Shaping a nanobody against a Haladaptatus DUF5666 protein

The starting design is a nanobody that rests on its target, a DUF5666 domain-containing protein from Haladaptatus, mainly through its CDR2 and CDR3 loops. Residues are numbered sequentially along each chain.

Target: MTLVQTLGDVELGERIRMTVDGDSTIEGEATPVDYDPEERLRVEIDGEEDSRVRRDVRADRKNGDWTTPKVRRYTPNQGDWAVRGVVTDVRIEER

Starting nanobody: EVQLVESGGGLVQPGGSLRLSCAASGVTGNIIIVGWFRQAPGKGREFVATHISADTYERTNYADSVKGRFTISRDNAGNSVYLQMNSLRAEDTAVYYCLFYVELIRRGGISPLYWGQGTQVTVSS

Backbone model:
Amino acid sequence: MTLVQTLGDVELGERIRMTVDGDSTIEGEATPVDYDPEERLRVEIDGEEDSRVRRDVRADRKNGDWTTPKVRRYTPNQGDWAVRGVVTDVRIEER
Amino acid sequence: EVQLVESGGGLVQPGGSLRLSCAASGVTGNIIIVGWFRQAPGKGREFVATHISADTYERTNYADSVKGRFTISRDNAGNSVYLQMNSLRAEDTAVYYCLFYVELIRRGGISPLYWGQGTQVTVSS
Repeated sequence: MTLVQTLGDVELGERIRMTVDGDSTIEGEATPVDYDPEERLRVEIDGEEDSRVRRDVRADRKNGDWTTPKVRRYTPNQGDWAVRGVVTDVRIEER
Repeated sequence: EVQLVESGGGLVQPGGSLRLSCAASGVTGNIIIVGWFRQAPGKGREFVATHISADTYERTNYADSVKGRFTISRDNAGNSVYLQMNSLRAEDTAVYYCLFYVELIRRGGISPLYWGQGTQVTVSS
């Protein structure tokens, strides 16, 4: 199963543990999950101390090929999402 | 099968320089991440540097302890990565490992991390 397929199978409220850039770990509950196997994947992950700061994982399918899933962070000051790294592993933990 | 071989380690005096190389063979996919980690005796493996190139995203990261002294670089024509280490200190003594993340994803698998076997760097007067 690909990283995209694994992330796309995440159910609302499941806990995700991801390795980013082959080194660091991000954990949190998935809300929401937006997965279209032909177009896009977006999984938002909570756990930020400031609720106005958001994190997600994004990949897009173009010409039959998926982009590498990337971790993004949104801050109110920038008003946009900034890529913070690439996902290299993912585990889904139910609690 | 992907194999990584590090070279360029050795003994050097404090303040000296070394250049590490890592050559990959058997790569059948896109190399998304190249990097260096190190491990001193009795300690865990520590991040040193990475270069990430995925789609239009490109980023180079360094551990705070090596910023300004170490430079990661990559041979775009080949599967080699380098670490230029300047102003070496005793605290830099470790076995240095290269890391590659190769994207094999079009075949439906989770892409593995590949590690080299390590090269010893010793900084001692």

In CDR2, Tyr57 lies against target Lys70, Val83, Gly85 and Val86, while Asp55 forms a salt bridge with Lys70. Binder Ile33 and Ile52 cover target Asp21 and Val86. From CDR3, Glu103 hydrogen-bonds to target Thr68, and Ile110 meets Leu3. Every structure and outcome here is computed, with nothing measured in a lab.

Q: What happens with phenylalanine in place of Ala54 in CDR2 and leucine in place of Tyr101 in CDR3?

A: The mutant ranks lower than the start, which remains the running best. Ala54 sits against target Thr68 and Tyr101 against Thr88, but the mutant has no reliable pose. A ring may be too bulky at 54, though either mutation could be responsible.

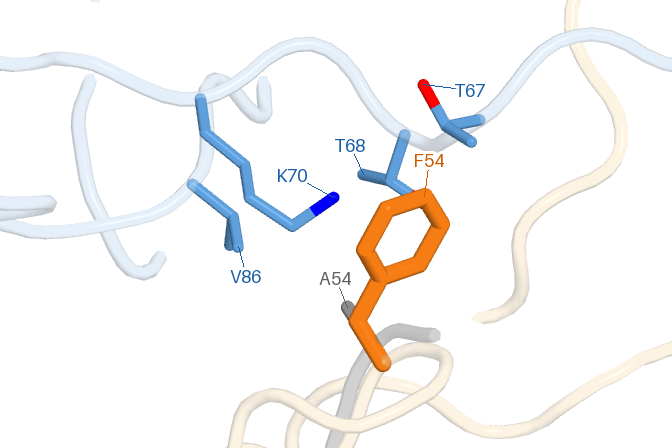
Phenylalanine in place of Ala54 near target Thr68 and Lys70, with the old side chain gray, the new one orange and the target blue. In every panel, a dashed line is a polar contact in that particular model; the discussion ignores those that don't recur across predictions.

Q: What about arginine in place of Ile105 and asparagine in place of Ser111, both in CDR3?

A: Predicted affinity increases, and both carry forward. Neither old residue holds the target steadily, nor does Arg105, and Asn111 only grazes target Leu3. These contacts leave the gain unexplained.

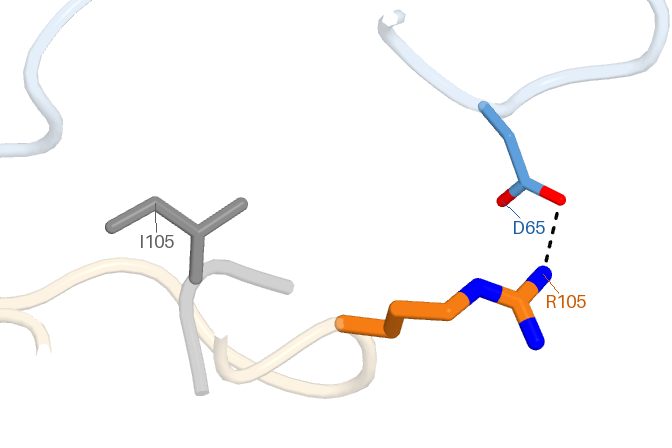
Arginine in place of Ile105, with target Asp65.

Q: How do proline in place of Ala54 and tyrosine in place of Asp55 fare?

A: This mutant is expected to be a much weaker binder, and cannot be placed with confidence. Tyrosine gives up the charge that pairs Asp55 with target Lys70, and proline may distort the loop beside Thr68.

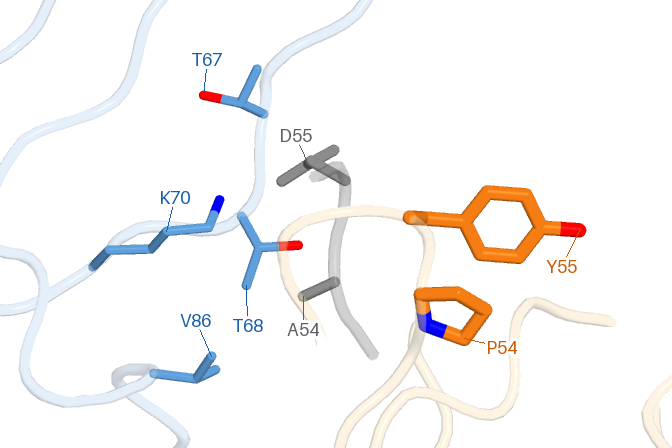
Proline in place of Ala54 and tyrosine in place of Asp55, near target Thr68 and Lys70.

Q: What follows from glycine in place of Tyr101 and glutamine in place of Arg107 in CDR3?

A: The mutant ranks higher and becomes the running best. Position 101 lets go of target Thr88, while Gln107 packs and makes a backbone hydrogen bond at Thr2, where arginine had no steady contact. The pose shifts, adding hydrogen bonds from binder Arg105 to target Trp66 and from Arg106 to Arg61 and Asn63. Together, the mutations may let CDR3 settle more closely.

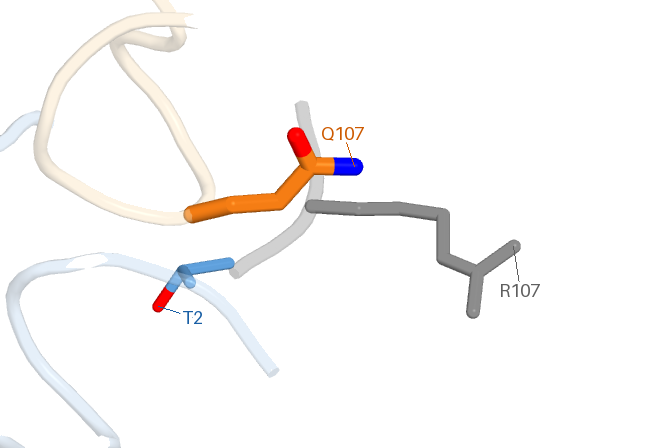
Glutamine in place of Arg107, with target Thr2.

Q: What do valine in place of Ile33 in CDR1 and serine in place of Gly109 in CDR3 do?

A: Predicted affinity decreases sharply, and no dependable pose emerges. Ile33 only brushes target Val86 and Thr88, as Gly109 does Leu3, Val4 and Pro69. The glycine may leave no room for a side chain, but its part is not isolated.

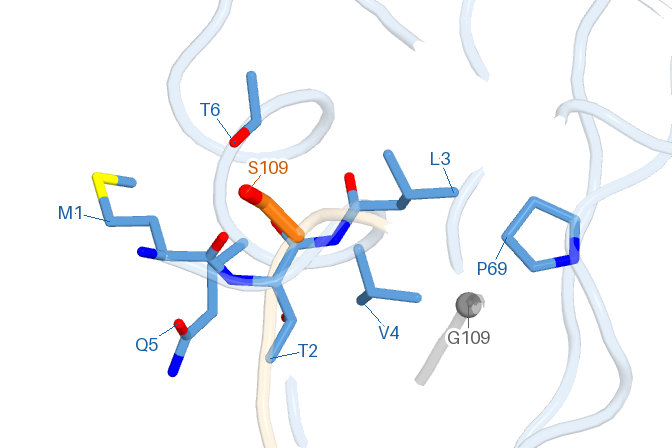
Serine in place of Gly109, near target Leu3, Val4 and Pro69.

Q: And tyrosine in place of Gln107 with isoleucine in place of Gly109?

A: The mutant ranks far lower, with its placement uncertain. Gln107 lies on target Thr2 and Gly109 near Leu3, so two bulkier residues plausibly crowd the start of the target chain.

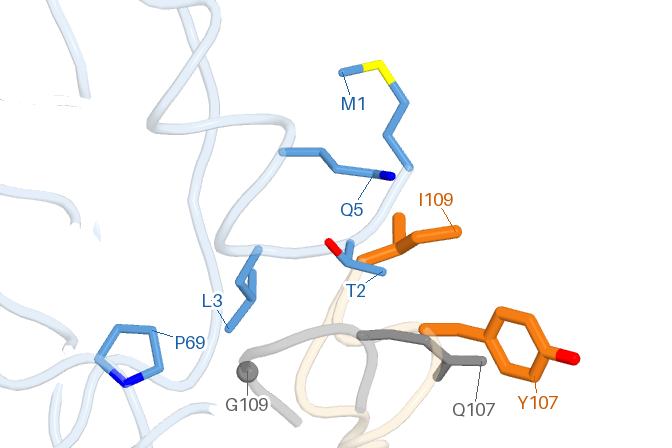
Tyrosine in place of Gln107 and isoleucine in place of Gly109, near target Thr2 and Leu3.

Q: What is the effect of valine in place of Ile52 in CDR2?

A: A stronger binder is expected, and this is the new running best. Valine keeps the packing on target Asp21 and Val86 with one carbon fewer. Binder Ile33 and Thr50 now reach Asp21, and Glu103 regains its hydrogen bond to Thr68, although Arg106 loses its hold on Asn63 and Gly64. The smaller side chain probably lets its neighbors approach.

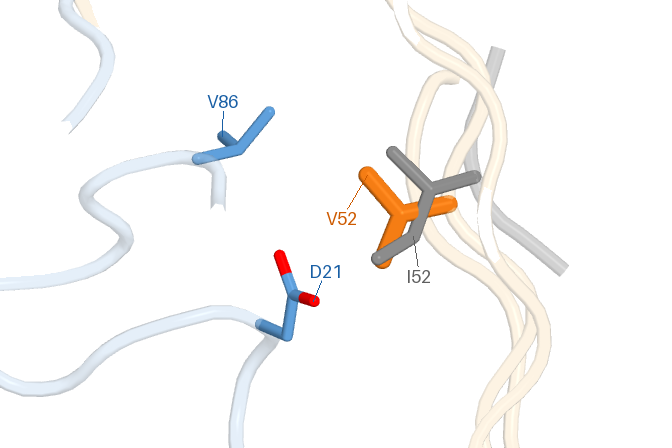
Valine in place of Ile52, with target Asp21 and Val86.

Q: How does the design take arginine in place of Ala54 and asparagine in place of Arg105?

A: Predicted affinity decreases steeply, leaving no trustworthy pose. Arg105 by now forms a salt bridge with target Asp65, which neutral asparagine cannot make. Arginine at 54 would also put bulk and positive charge near target Lys70.

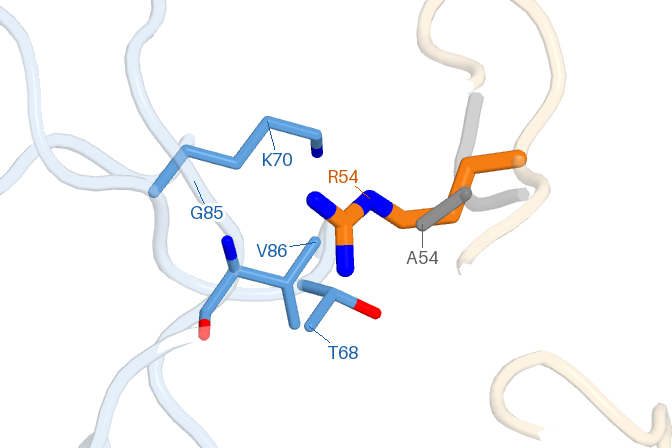
Arginine in place of Ala54, near target Thr68, Lys70 and Val86.

Q: What comes of aspartate in place of Tyr57 and isoleucine in place of Leu104 in CDR3?

A: The mutant ranks far lower, and its position is unresolved. Tyr57 hydrogen-bonds to target Asp21 and covers Lys70 and Val83 through Val86, whereas Leu104 merely skims Thr2. Trading that ring for a short acid near Asp21 is the likelier cause.

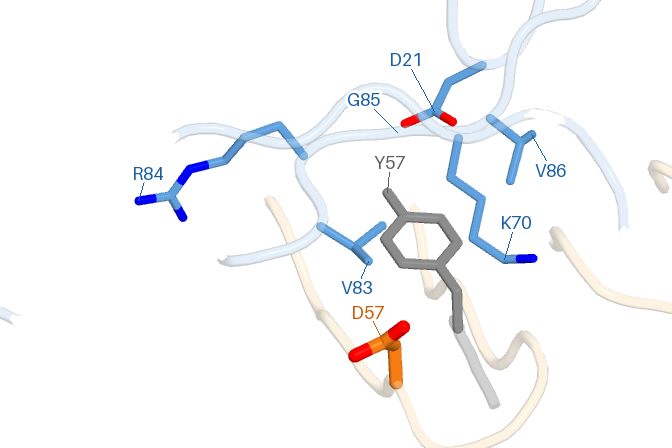
Aspartate in place of Tyr57, with target Asp21, Lys70 and Val83 through Val86.

Q: What about serine in place of Gln107 and threonine in place of Ile110?

A: A much weaker binder is expected. Position 107 leaves target Thr2 and hardly reaches Asn63, while 110 trades packing on Thr68 and Thr88 for a backbone hydrogen bond to Asp65. The pose shifts, costing binder Asp55 several contacts. The shorter polar residues seem unable to hold CDR3 in position.

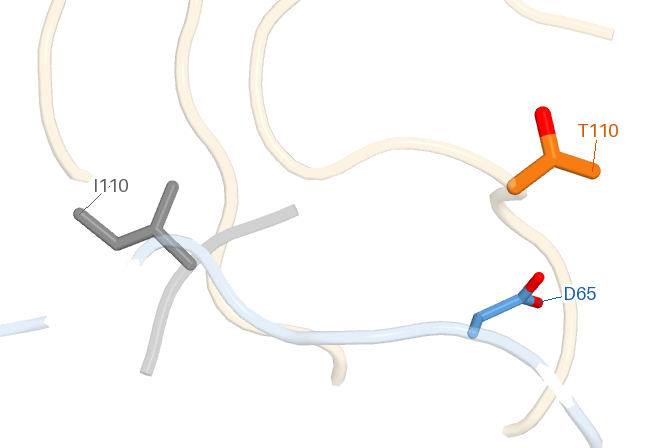
Threonine in place of Ile110, with target Asp65.

Q: How do arginine in place of Glu103 and phenylalanine in place of Gly109 compare?

A: Predicted affinity decreases greatly, and no convincing pose is found. Charge is reversed where Glu103 hydrogen-bonds to target Thr68, and a ring is added near Leu3 and Pro69. Either could unseat the loop.

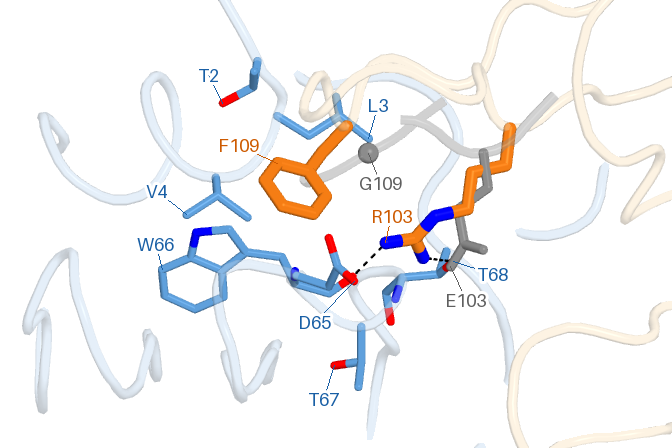
Arginine in place of Glu103 and phenylalanine in place of Gly109, near target Leu3 and Thr68.

Q: What happens with alanine in place of both Tyr57 and Gln107?

A: The mutant ranks far lower and lacks a reliable pose. A methyl group can hardly replace the tyrosine's broad contact around target Val86 or the glutamine's packing on Thr2, so two supports probably go at once.

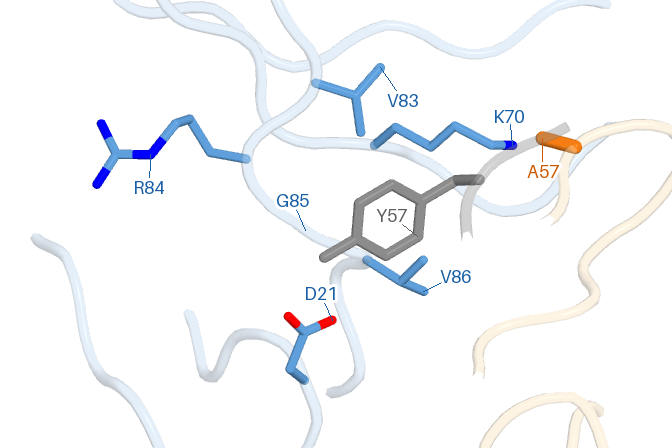
Alanine in place of Tyr57, with target Asp21, Lys70 and Val83 through Val86.

Q: What do phenylalanine in place of Ile32 in CDR1 and tyrosine in place of Arg105 bring?

A: This mutant is expected to be a weaker binder. Phe32 keeps target Thr68 and adds Val86, but Tyr105 scarcely meets Asp65, losing the salt bridge and the backbone bond to Trp66. The pose shifts, and the extra packing apparently fails to compensate.

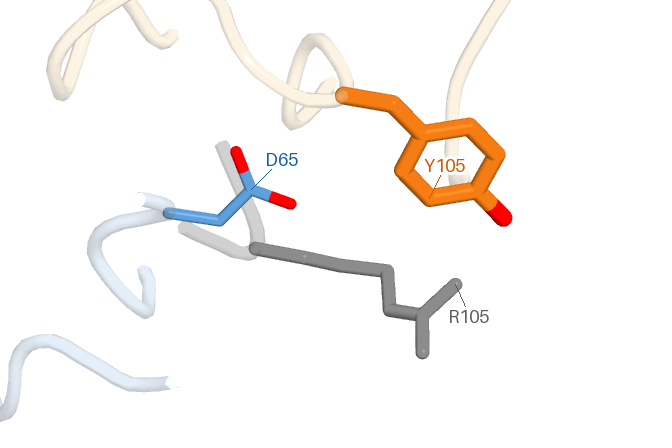
Tyrosine in place of Arg105, with target Asp65.

Q: And tryptophan in place of Tyr57 with threonine in place of Ile110?

A: Predicted affinity decreases. In a shifted pose, tryptophan still covers target Val83 through Val86 but loses Asp21 and Lys70, while Thr110 leaves Thr68 and Thr88 and only grazes Met1. An aromatic ring seems to do part of tyrosine's job, without its hydroxyl.

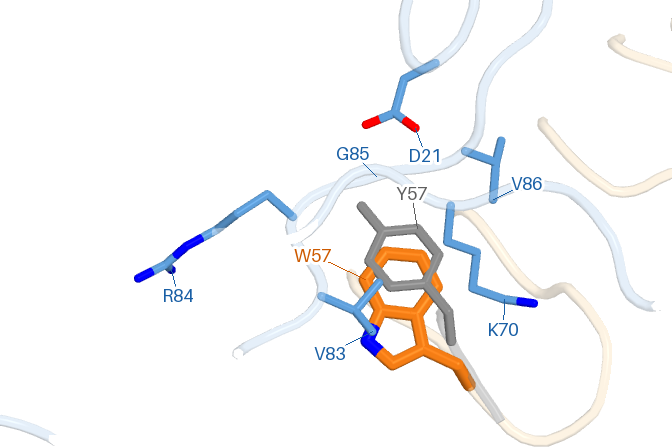
Tryptophan in place of Tyr57, with target Asp21, Lys70 and Val83 through Val86.

Q: What follows from leucine in place of Ile33 and threonine in place of Arg105?

A: The mutant ranks lower. Position 33 moves from target Asp21 to Thr88, and Thr105 finds no lasting contact. Losing the charge pair with target Asp65 is again a plausible cost.

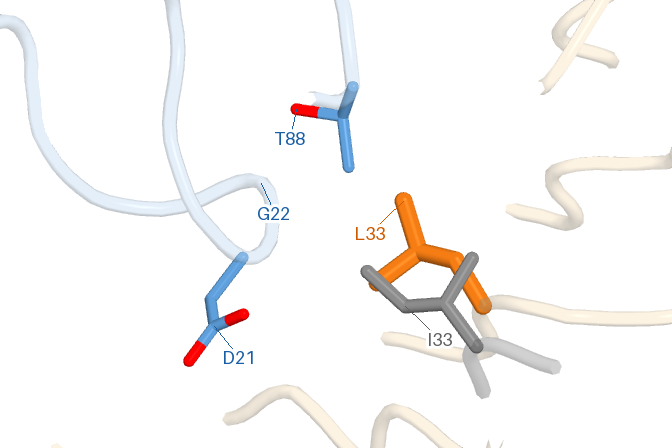
Leucine in place of Ile33, with target Asp21 and Thr88.

Q: What does isoleucine in place of Gly108 in CDR3 do?

A: Predicted affinity decreases sharply. Glycine shares a backbone hydrogen bond with target Leu3, whereas isoleucine just brushes Thr2. Binder Thr50 and Tyr57 also lose their hydrogen bonds to Asp21. As the only mutation here, it suggests the loop needs glycine's small size or flexibility.

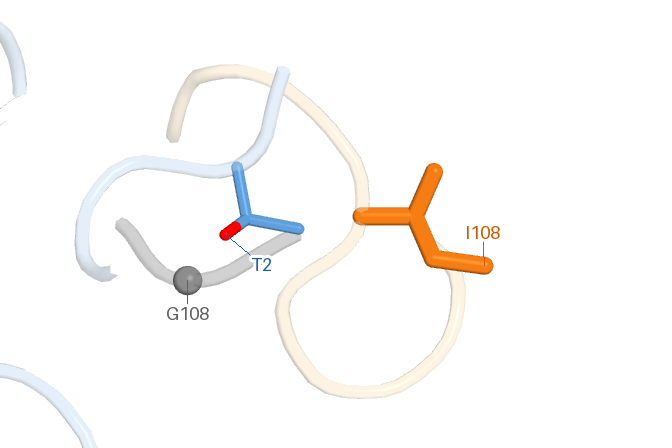
Isoleucine in place of Gly108, with target Thr2.

Q: How do aspartate in place of Leu104 and tyrosine in place of Pro112, both in CDR3, fare?

A: The mutant ranks higher, and both are kept. Leu104 only skims target Thr2, and Pro112 and both new residues make no steady contact. Binder Ile33, Glu103 and Asn111 gain packing on Thr88, Thr68 and Thr2 respectively, while Gln107 and Gly108 lose their backbone bonds. The benefit looks indirect, perhaps through loop shape.

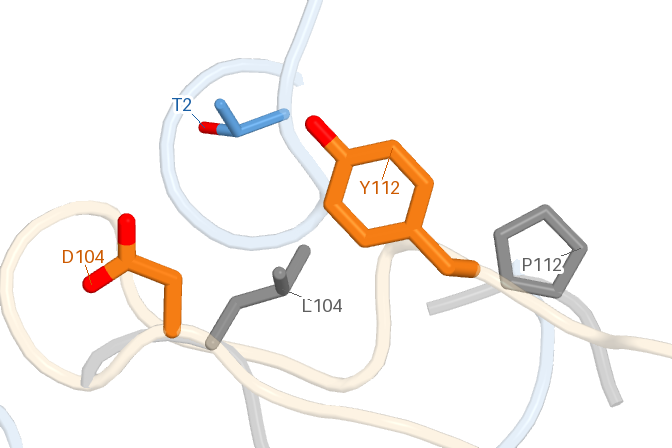
Aspartate in place of Leu104 and tyrosine in place of Pro112, with target Thr2.

That mutant is the overall best, ranking far higher than the start with a confidently predicted interface. It carries Val52, Gly101, Asp104, Arg105, Gln107, Asn111 and Tyr112.

Final nanobody: EVQLVESGGGLVQPGGSLRLSCAASGVTGNIIIVGWFRQAPGKGREFVATHVSADTYERTNYADSVKGRFTISRDNAGNSVYLQMNSLRAEDTAVYYCLFGVEDRRQGGINYLYWGQGTQVTVSS

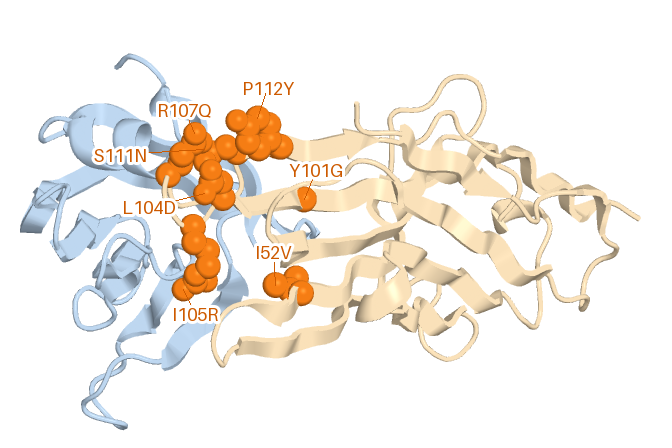
The final complex, with the target pale blue, the binder pale orange and side chains that differ from the start as orange spheres.

For this target, the predictions favor a snug CDR2. Tyrosine at 57 spans target Val83 to Val86 and hydrogen-bonds to Asp21, a compact valine at 52 meets Asp21 and Val86, a small residue at 54 fits beside Thr68, and an acid at 55 pairs with Lys70.

In CDR3, they favor glutamate at 103 for target Thr68, arginine at 105 beside Asp65 and Trp66, glutamine at 107 on Thr2, glycines at 108 and 109, and a hydrophobic residue at 110 on Thr88. They argue against bulk or proline at 54, replacing either glycine or Tyr57, and removing the charge at 55 or 105. Only the preferences at 52 and 108 rest on single mutations; the others are inferred from pairs.